The target is the bacterial growth inhibitor PemK.

Target sequence: MRRGDIILCALQGDYGKPRPAVVVQTDIVNETHESITLCPLTTHLIDASLFRISILPGKQSGLKQTSQVMVDKITSQKRVKLREKIGELTIDQLKKINAALRFWQDLN

Starting binder sequence: MRRLRRVFRRLARRLPRPYHRAIRAIEALAAESNATLQEVESLLRFLAERIPFFRGIYRVYKEVFAEYEAEEQQ

Co-folded model of the target and the binder:
Amino acid sequence: MRRGDIILCALQGDYGKPRPAVVVQTDIVNETHESITLCPLTTHLIDASLFRISILPGKQSGLKQTSQVMVDKITSQKRVKLREKIGELTIDQLKKINAALRFWQDLN
Amino acid sequence: MRRLRRVFRRLARRLPRPYHRAIRAIEALAAESNATLQEVESLLRFLAERIPFFRGIYRVYKEVFAEYEAEEQQ
């Protein structure tokens, strides 16, 4: 598991089906830490691509629909709640995610 | 990058000091993302619709952007 992977995850505990999310945790700890920091994906698209980075469906992403990464919904989940890797971001998409995270979390 | 810097400089000059941290944060995001001026407008519209603090920034940004476009056509 690496930063930029798109995985299915059981979010919000008891509710619902697994949802796709992007791993945003440092690779140093992704194999050993009990939890994984994620940004969920949504199919509810908004016109703010700098903040909500759009990911197209296809073999690389593993998505069935155009989705946006919600950096404002960054969350931590137990490793046991993760299902399978379905795809990964491009290097350019990950760069844009990094910029959005720095903006949202005031790390500039 | 030259376009972003010029537009954001004009934006900062037209708005009081309390707005400048937000302006710099948005400029940093735009520069890192290699954003277009249109993508920046879309972000500012999104923020202004939800957060009153951004309404003035958005309005002035539209003015500066329109001036910049008019200058590019000369």

All structures and changes in binding described here are computed predictions, not measurements.

## Trial 1: F46M

The binder's F46, on helix 3, packs against target I46, A48 and F51. The interface predicted for F46M is about as good as that of the starting design, which remains the baseline. Methionine keeps the contacts with target A48 and F51 but loses I46. A flexible nonpolar chain seems able to do most of the ring's work here.

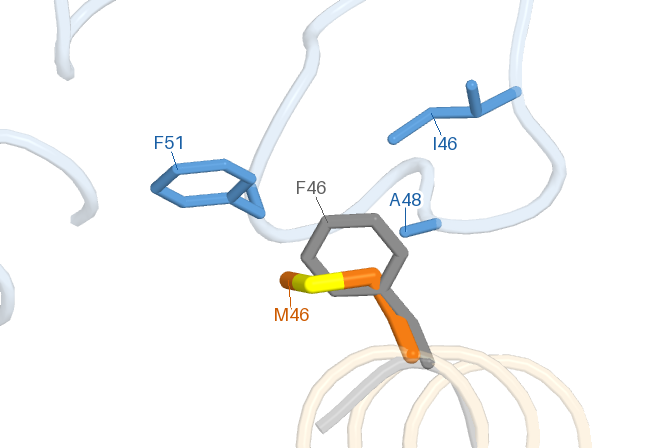
F46M beside target I46, A48 and F51, with the old side chain in gray, the new one in orange and target residues in blue. Dashes in these pictures mark polar contacts in a single prediction; the description keeps to bonds found in a majority of the models.

## Trial 2: E39V

The binder's E39, early in helix 3, rests against target L50. For the E39V variant, predicted affinity declines sharply, and the edit is dropped. No reliable bound arrangement emerges, so there are no new contacts to inspect. A greasy residue might seem a natural partner for leucine, but valine removes a charge and favors helices less, and either could matter.

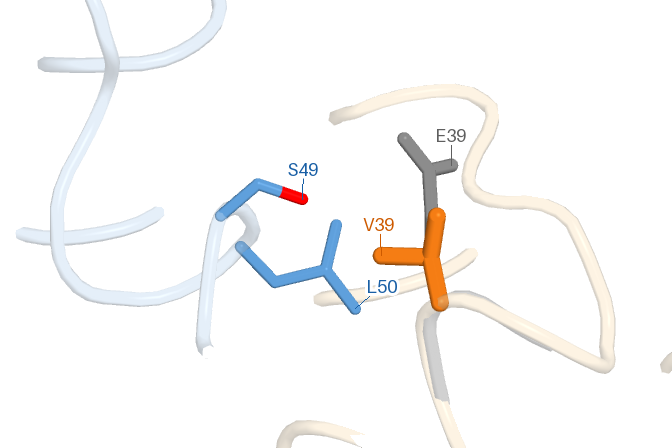
E39V, overlaid on the earlier design's pose, near target S49 and L50.

## Trial 3: L29K

On helix 2, the binder's L29 nestles against target L50, A99 and F103. Taken on its own, L29K appears to disfavor binding strongly in the prediction. The variant cannot be placed on the target with confidence. Lysine probably fails because it brings a charge into a nonpolar patch, where nothing compensates for the water it must shed.

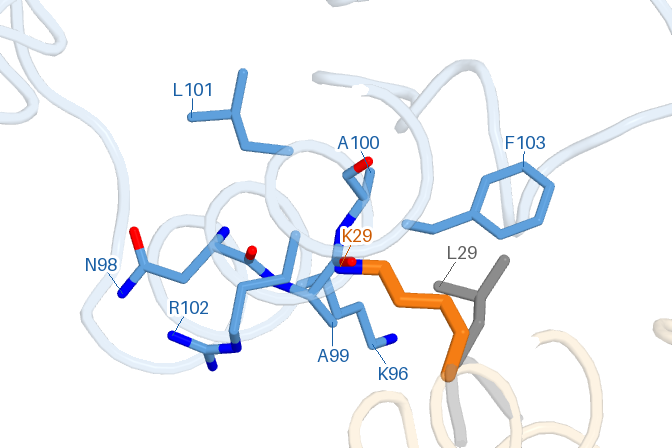
L29K, overlaid on the earlier design's pose, with target residues including A99, A100 and F103.

## Trial 4: S33R

The binder's S33, also on helix 2, only grazes target L50, K96 and A99. With S33R present, the binder's hold on the target is expected to tighten, and this variant becomes the baseline.

Arginine packs against all three residues and hydrogen-bonds to the backbone of target L50, while binder L43 gains a contact with target F51. Arginine offers both a long stalk for packing and a tip that donates hydrogen bonds. Together these apparently outweigh the nearby positive charge of target K96.

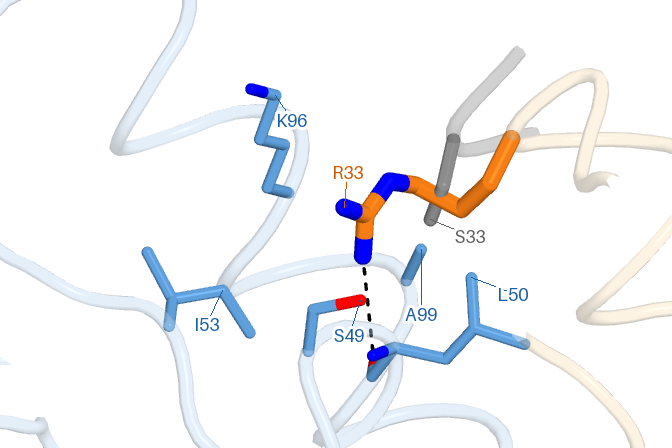
S33R among target S49, L50, I53, K96 and A99.

## Trial 5: L29R

This edit replaces the binder leucine that sits against target L50, A99 and F103. The interface predicted for L29R is far worse than the baseline's, so leucine stays. As with lysine, no dependable complex is found. The side chain that helps at position 33 seems unsuitable one helical turn away, probably because its charged tip has no partner in this nonpolar patch.

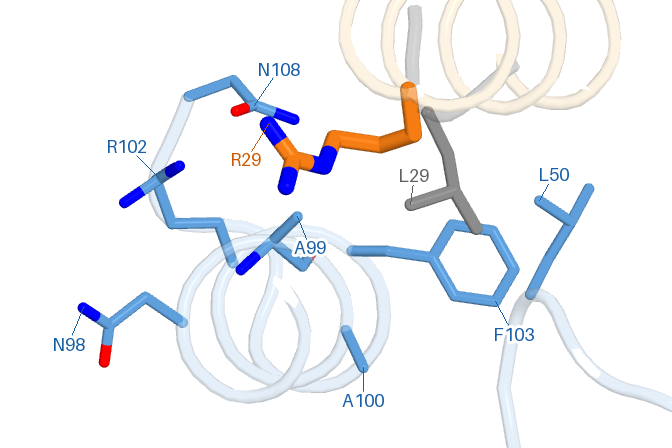
L29R, overlaid on the earlier design's pose, with target residues including L50, A99 and F103.

## Trial 6: E32Q

The binder's E32, on helix 2, touches target A99 and forms a salt bridge with target R102. For the E32Q variant, predicted affinity holds roughly steady, and the baseline is unchanged. Glutamine still touches target A99 and now hydrogen-bonds to target R102 and N108. These bonds plausibly make up for the salt bridge, suggesting that a polar group is enough here.

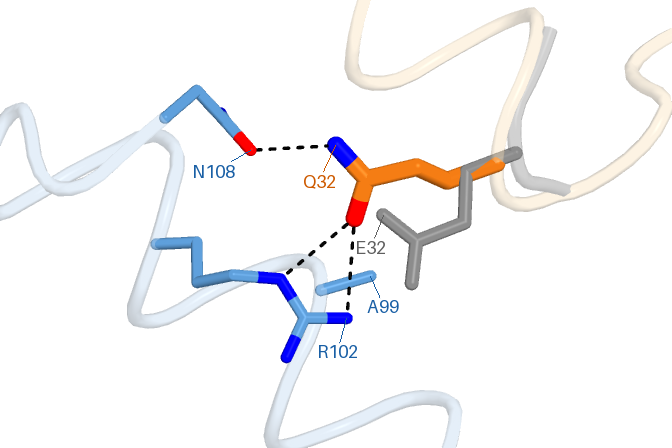
E32Q with target A99, R102 and N108.

## Trial 7: R33V

The binder's R33 packs on target L50, K96 and A99 and bonds to the L50 backbone. Taken on its own, R33V appears to disfavor modelled binding, and it is set aside. Valine contacts only target K96, and binder L29 also loses touch with target L50. Removing the clash of like charges with K96 does not seem to repay the lost reach and hydrogen bond.

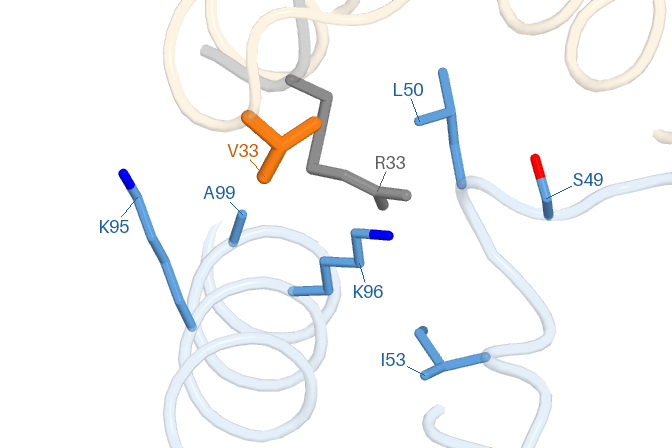
R33V with target residues including L50, K96 and A99.

## Trial 8: L29P

Here proline replaces binder L29, the helix 2 contact with target L50, A99 and F103. With L29P present, the hold on the target is predicted to loosen greatly, so the baseline stands. The prediction settles on no trustworthy pose. Proline has no backbone NH for the helix's hydrogen bonds, so it probably distorts helix 2 as well as removing leucine's packing.

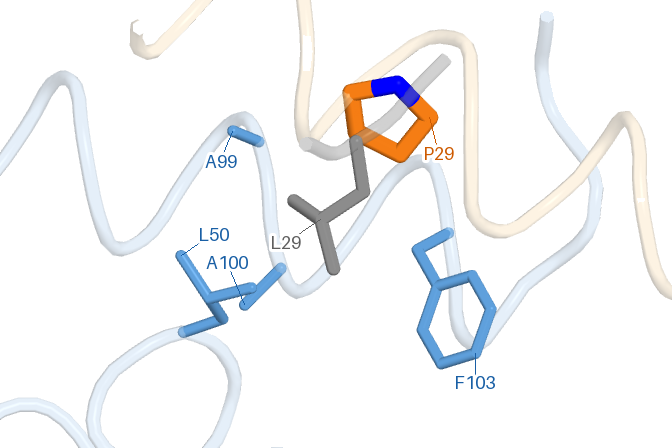
L29P, overlaid on the earlier design's pose, near target L50, A99, A100 and F103.

## Trial 9: E39D

This edit shortens binder E39, which lies against target L50, by one carbon. The interface predicted for E39D is roughly equal to the baseline's, and glutamate is retained. Aspartate makes the same contact with target L50. Set beside the valine result, this suggests that the acidic group matters more than the length of the chain.

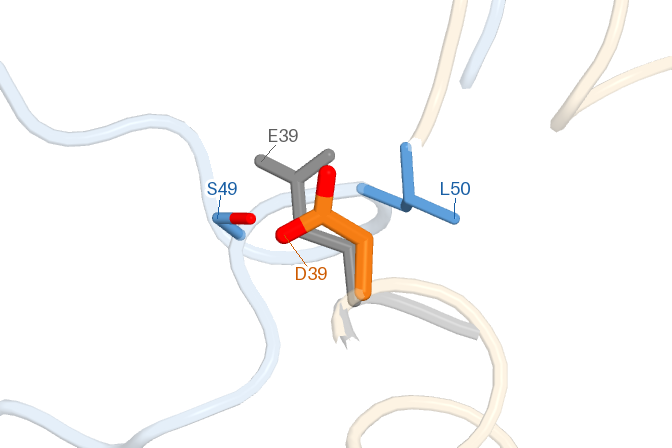
E39D next to target S49 and L50.

## Trial 10: R33A

Alanine now replaces binder R33, which reaches target L50, K96 and A99 and bonds to the L50 backbone. For the R33A variant, computed affinity declines, and arginine stays. Alanine merely brushes those three residues, and binder L29 again loses its contact with target L50. Serine, valine and alanine all trail arginine, probably because none is long enough to bridge this gap.

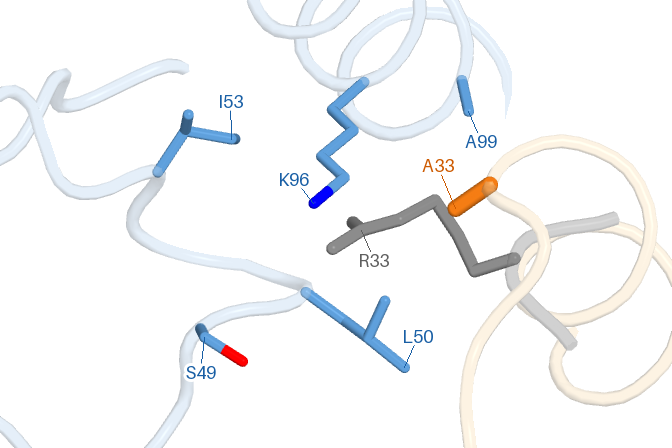
R33A with target residues including L50, K96 and A99.

## Trial 11: F46N

This edit puts a small polar side chain in place of binder F46, the ring against target I46, A48 and F51. Taken on its own, F46N appears about neutral for predicted binding, and it is not carried forward. Asparagine packs on target I46 and A48, gives up F51, and hydrogen-bonds to the backbone of target D47. The new bond may offset the lost packing.

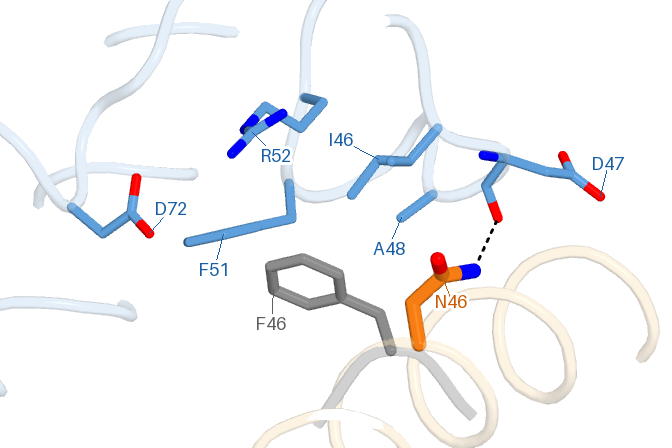
F46N with target residues including I46, D47, A48 and F51.

## Trial 12: F54Y

The binder's F54, on helix 4, has no consistent contact with the target. With F54Y present, the binder's hold is predicted to tighten, and the edit joins S33R in the baseline. Tyrosine only skims target F103, too little to explain the gain. Its hydroxyl might influence how the binder's own helices sit, but that is conjecture.

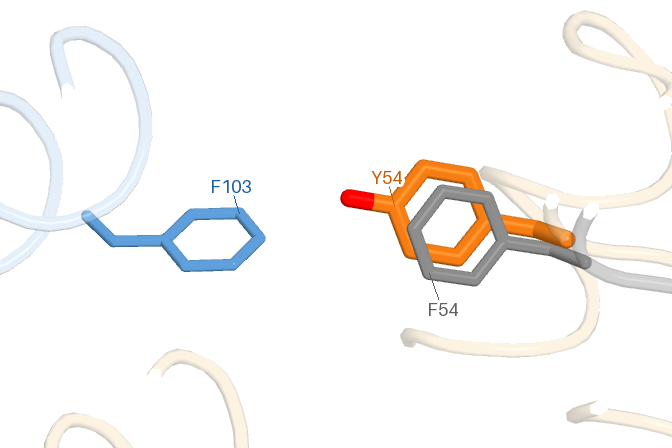
F54Y near target F103.

## Trial 13: E39R

This edit reverses the charge of binder E39, beside target L50. The interface predicted for E39R is far worse than the baseline's, and the edit is discarded. No convincing bound structure is obtained.

Of the residues tried here, only the two acids are tolerated, which a contact with leucine does not explain. A negative charge may stabilize the start of helix 3 or help balance this arginine-rich binder.

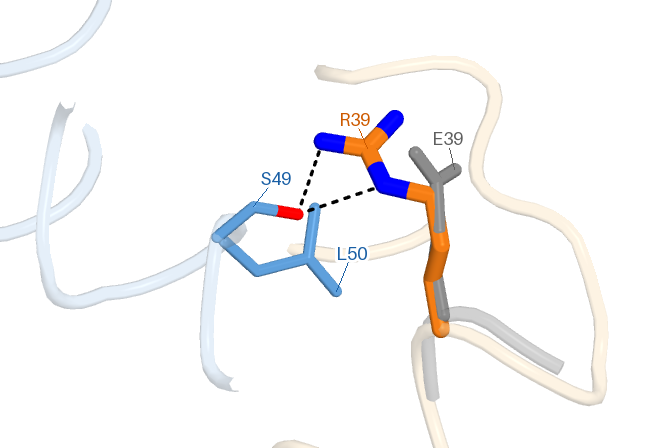
E39R, overlaid on the earlier design's pose, near target S49 and L50.

## Trial 14: I51V

The binder's I51 lies in the loop after helix 3 and lightly touches target W104. For the I51V variant, predicted affinity stays about level, so the baseline keeps isoleucine. Valine, one carbon smaller, makes no lasting target contact. The touch on target W104 therefore seems to contribute little.

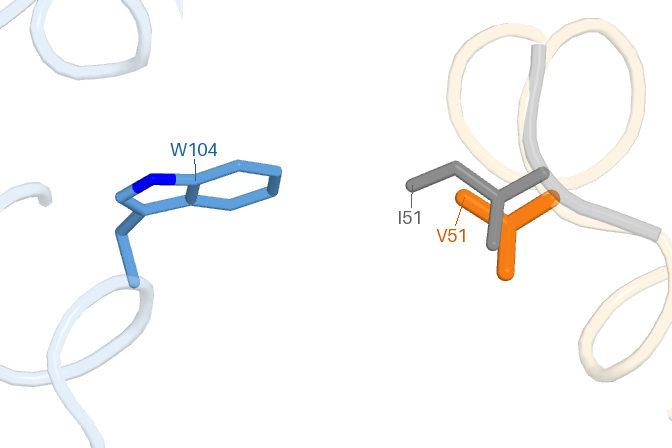
I51V near target W104.

## Trial 15: L29V

This edit puts a smaller nonpolar residue in place of binder L29, against target L50, A99 and F103. Taken on its own, L29V appears to disfavor predicted binding, and leucine is kept.

Valine holds on to target A99 and F103 but misses L50. The hydrogen bond from binder R33 moves from the backbone of target L50 to that of S49, binder E39 bonds to target S49, and binder A28 meets target N108. Valine does less harm than lysine, arginine or proline, but leucine's length seems necessary to span the whole patch.

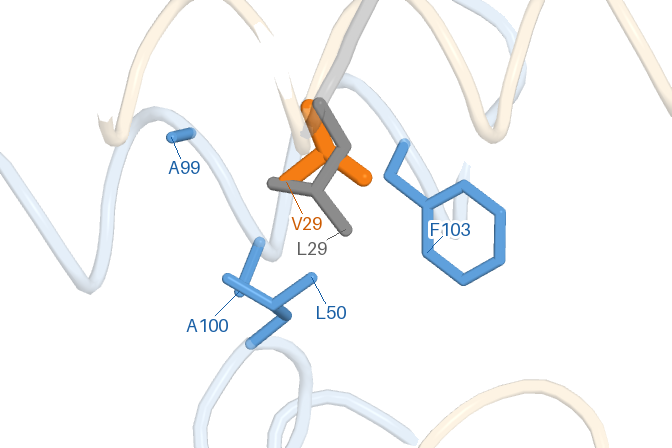
L29V with target L50, A99, A100 and F103.

## Trial 16: L43N

The binder's L43, on helix 3, packs against target L50 and F51. With L43N present, the hold on the target is expected to tighten, and the edit enters the baseline alongside S33R and F54Y.

Asparagine keeps both contacts, adds target A48, and hydrogen-bonds to the backbone of target S49 and L50. Loops often leave backbone groups available, and a short amide that pairs with them is the likely source of the gain.

The surroundings adjust too. Binder L29 gains target F51, binder F46 gains target R52, and binder R33 switches its backbone bond from target L50 to S49. Binder E32 and A35 lose their packing on target A99 and L50, respectively.

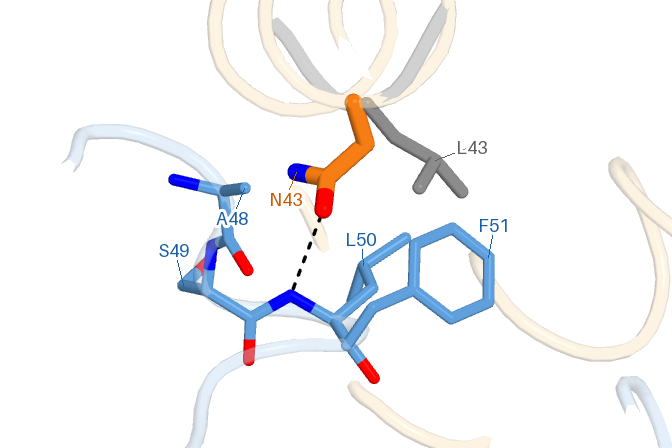
L43N against target A48, S49, L50 and F51.

## Trial 17: F46W

In the current baseline, binder F46 contacts target I46, A48, F51, R52 and D72. The interface predicted for F46W is worse than the baseline's, so phenylalanine stays.

Tryptophan trades target R52 for W104. Binder L47 loses target F103, and binder R50 loses its salt bridge with target D72. Gains elsewhere, including a salt bridge from binder R45 to target D47, evidently do not compensate. The larger ring may be nudging helix 3 out of position.

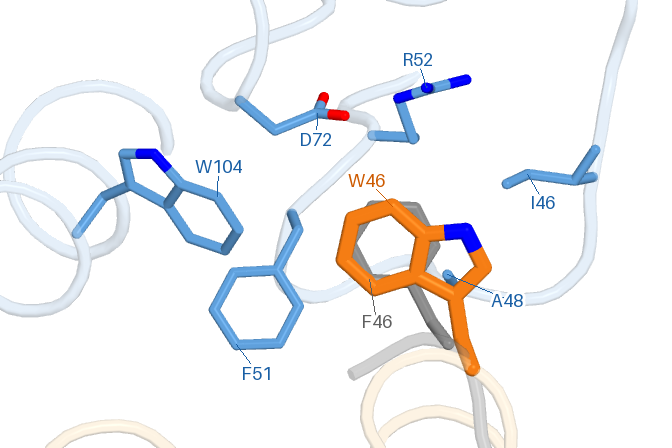
F46W with target I46, A48, F51, R52, D72 and W104.

## Trial 18: I51H

Histidine replaces binder I51, the loop residue that brushes target W104. For the I51H variant, predicted affinity declines, and the edit is left out. Histidine touches target W104 just as lightly, but the contacts of binder L47 with target F103 and binder R50 with target D72 disappear, while binder E32 regains target A99. Since valine is tolerated, the polar ring may act indirectly by unsettling the end of helix 3.

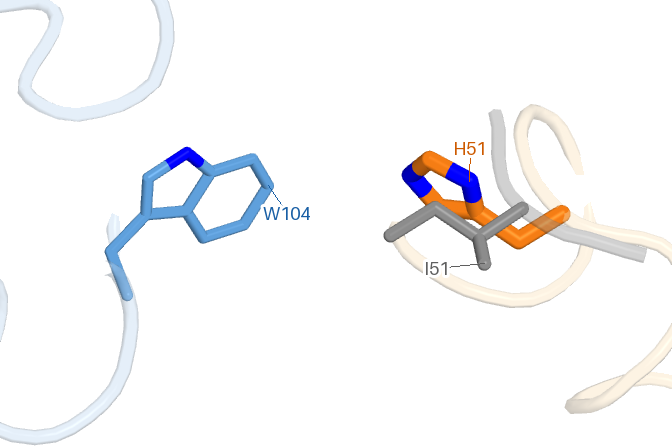
I51H near target W104.

## Trial 19: F46I

Isoleucine replaces the ring of binder F46, which spans target I46, A48, F51, R52 and D72. Taken on its own, F46I appears to disfavor predicted binding strongly, and the baseline stands.

Isoleucine reaches only target A48 and F51. Binder L29, S42 and L47 lose their packing on target F51, D47 and F103, respectively, though a few earlier contacts return. Methionine touches the same two residues without penalty in trial 1, so those contacts alone do not explain the drop. Isoleucine's branching next to the backbone may fit poorly, or the position may be more demanding in this later baseline.

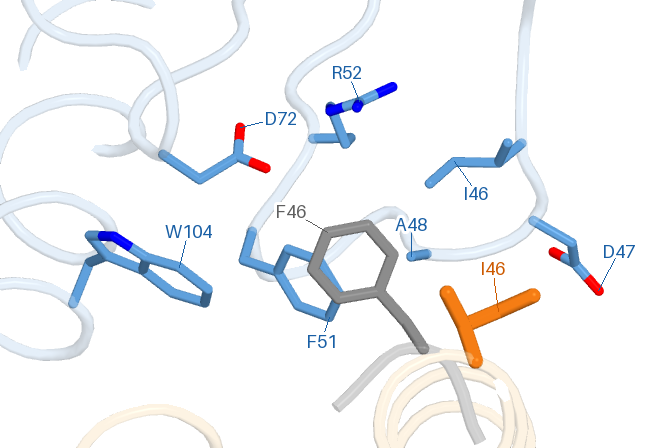
F46I with target residues including I46, A48, F51, R52 and D72.

## The final design

The best design carries S33R, L43N and F54Y. Its predicted binding is far better than that of the starting design, and its interface is modelled with confidence.

Final binder sequence: MRRLRRVFRRLARRLPRPYHRAIRAIEALAAERNATLQEVESNLRFLAERIPFYRGIYRVYKEVFAEYEAEEQQ

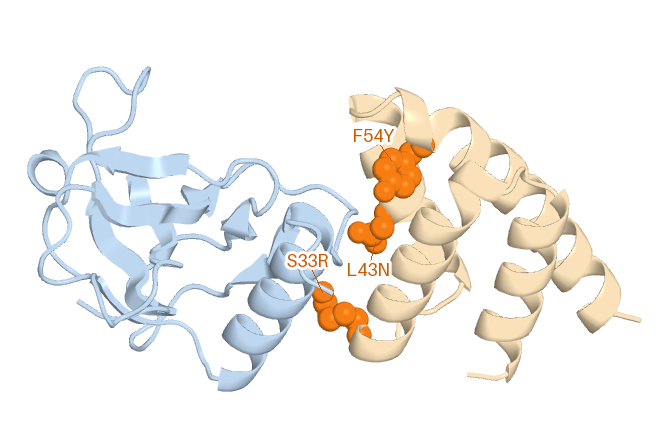
The whole final complex, with the target in pale blue, the binder in pale orange and the side chains that differ from the start as orange spheres.

## What this target wants from a binder

The predictions favor nonpolar cover over target L50, F51, A99 and F103. Leucine at binder position 29 touches all four, supported by binder A25, I26 and L47 on target F103. Positive charge and proline at position 29 are the choices to avoid most, and valine seems too short.

They also favor hydrogen bonds to the backbone of the target loop at S49 and L50, from a long arginine at binder position 33 and a compact asparagine at 43. Short residues at 33 give up that advantage. At binder position 46, phenylalanine spreads across target I46, A48, F51, R52 and D72. Methionine and asparagine are tolerated there before L43N is added, whereas tryptophan and especially isoleucine do worse afterward.

Around this core, binder R21, E32 and R50 form salt bridges with target D106, R102 and D72, and binder S42 hydrogen-bonds to target D47. Of these positions only 32 is varied, and it accepts glutamine.

Finally, the predictions favor some residues with little direct contact in the final complex: an acid at binder position 39 rather than valine or arginine, isoleucine or valine at 51 rather than histidine, and tyrosine at 54.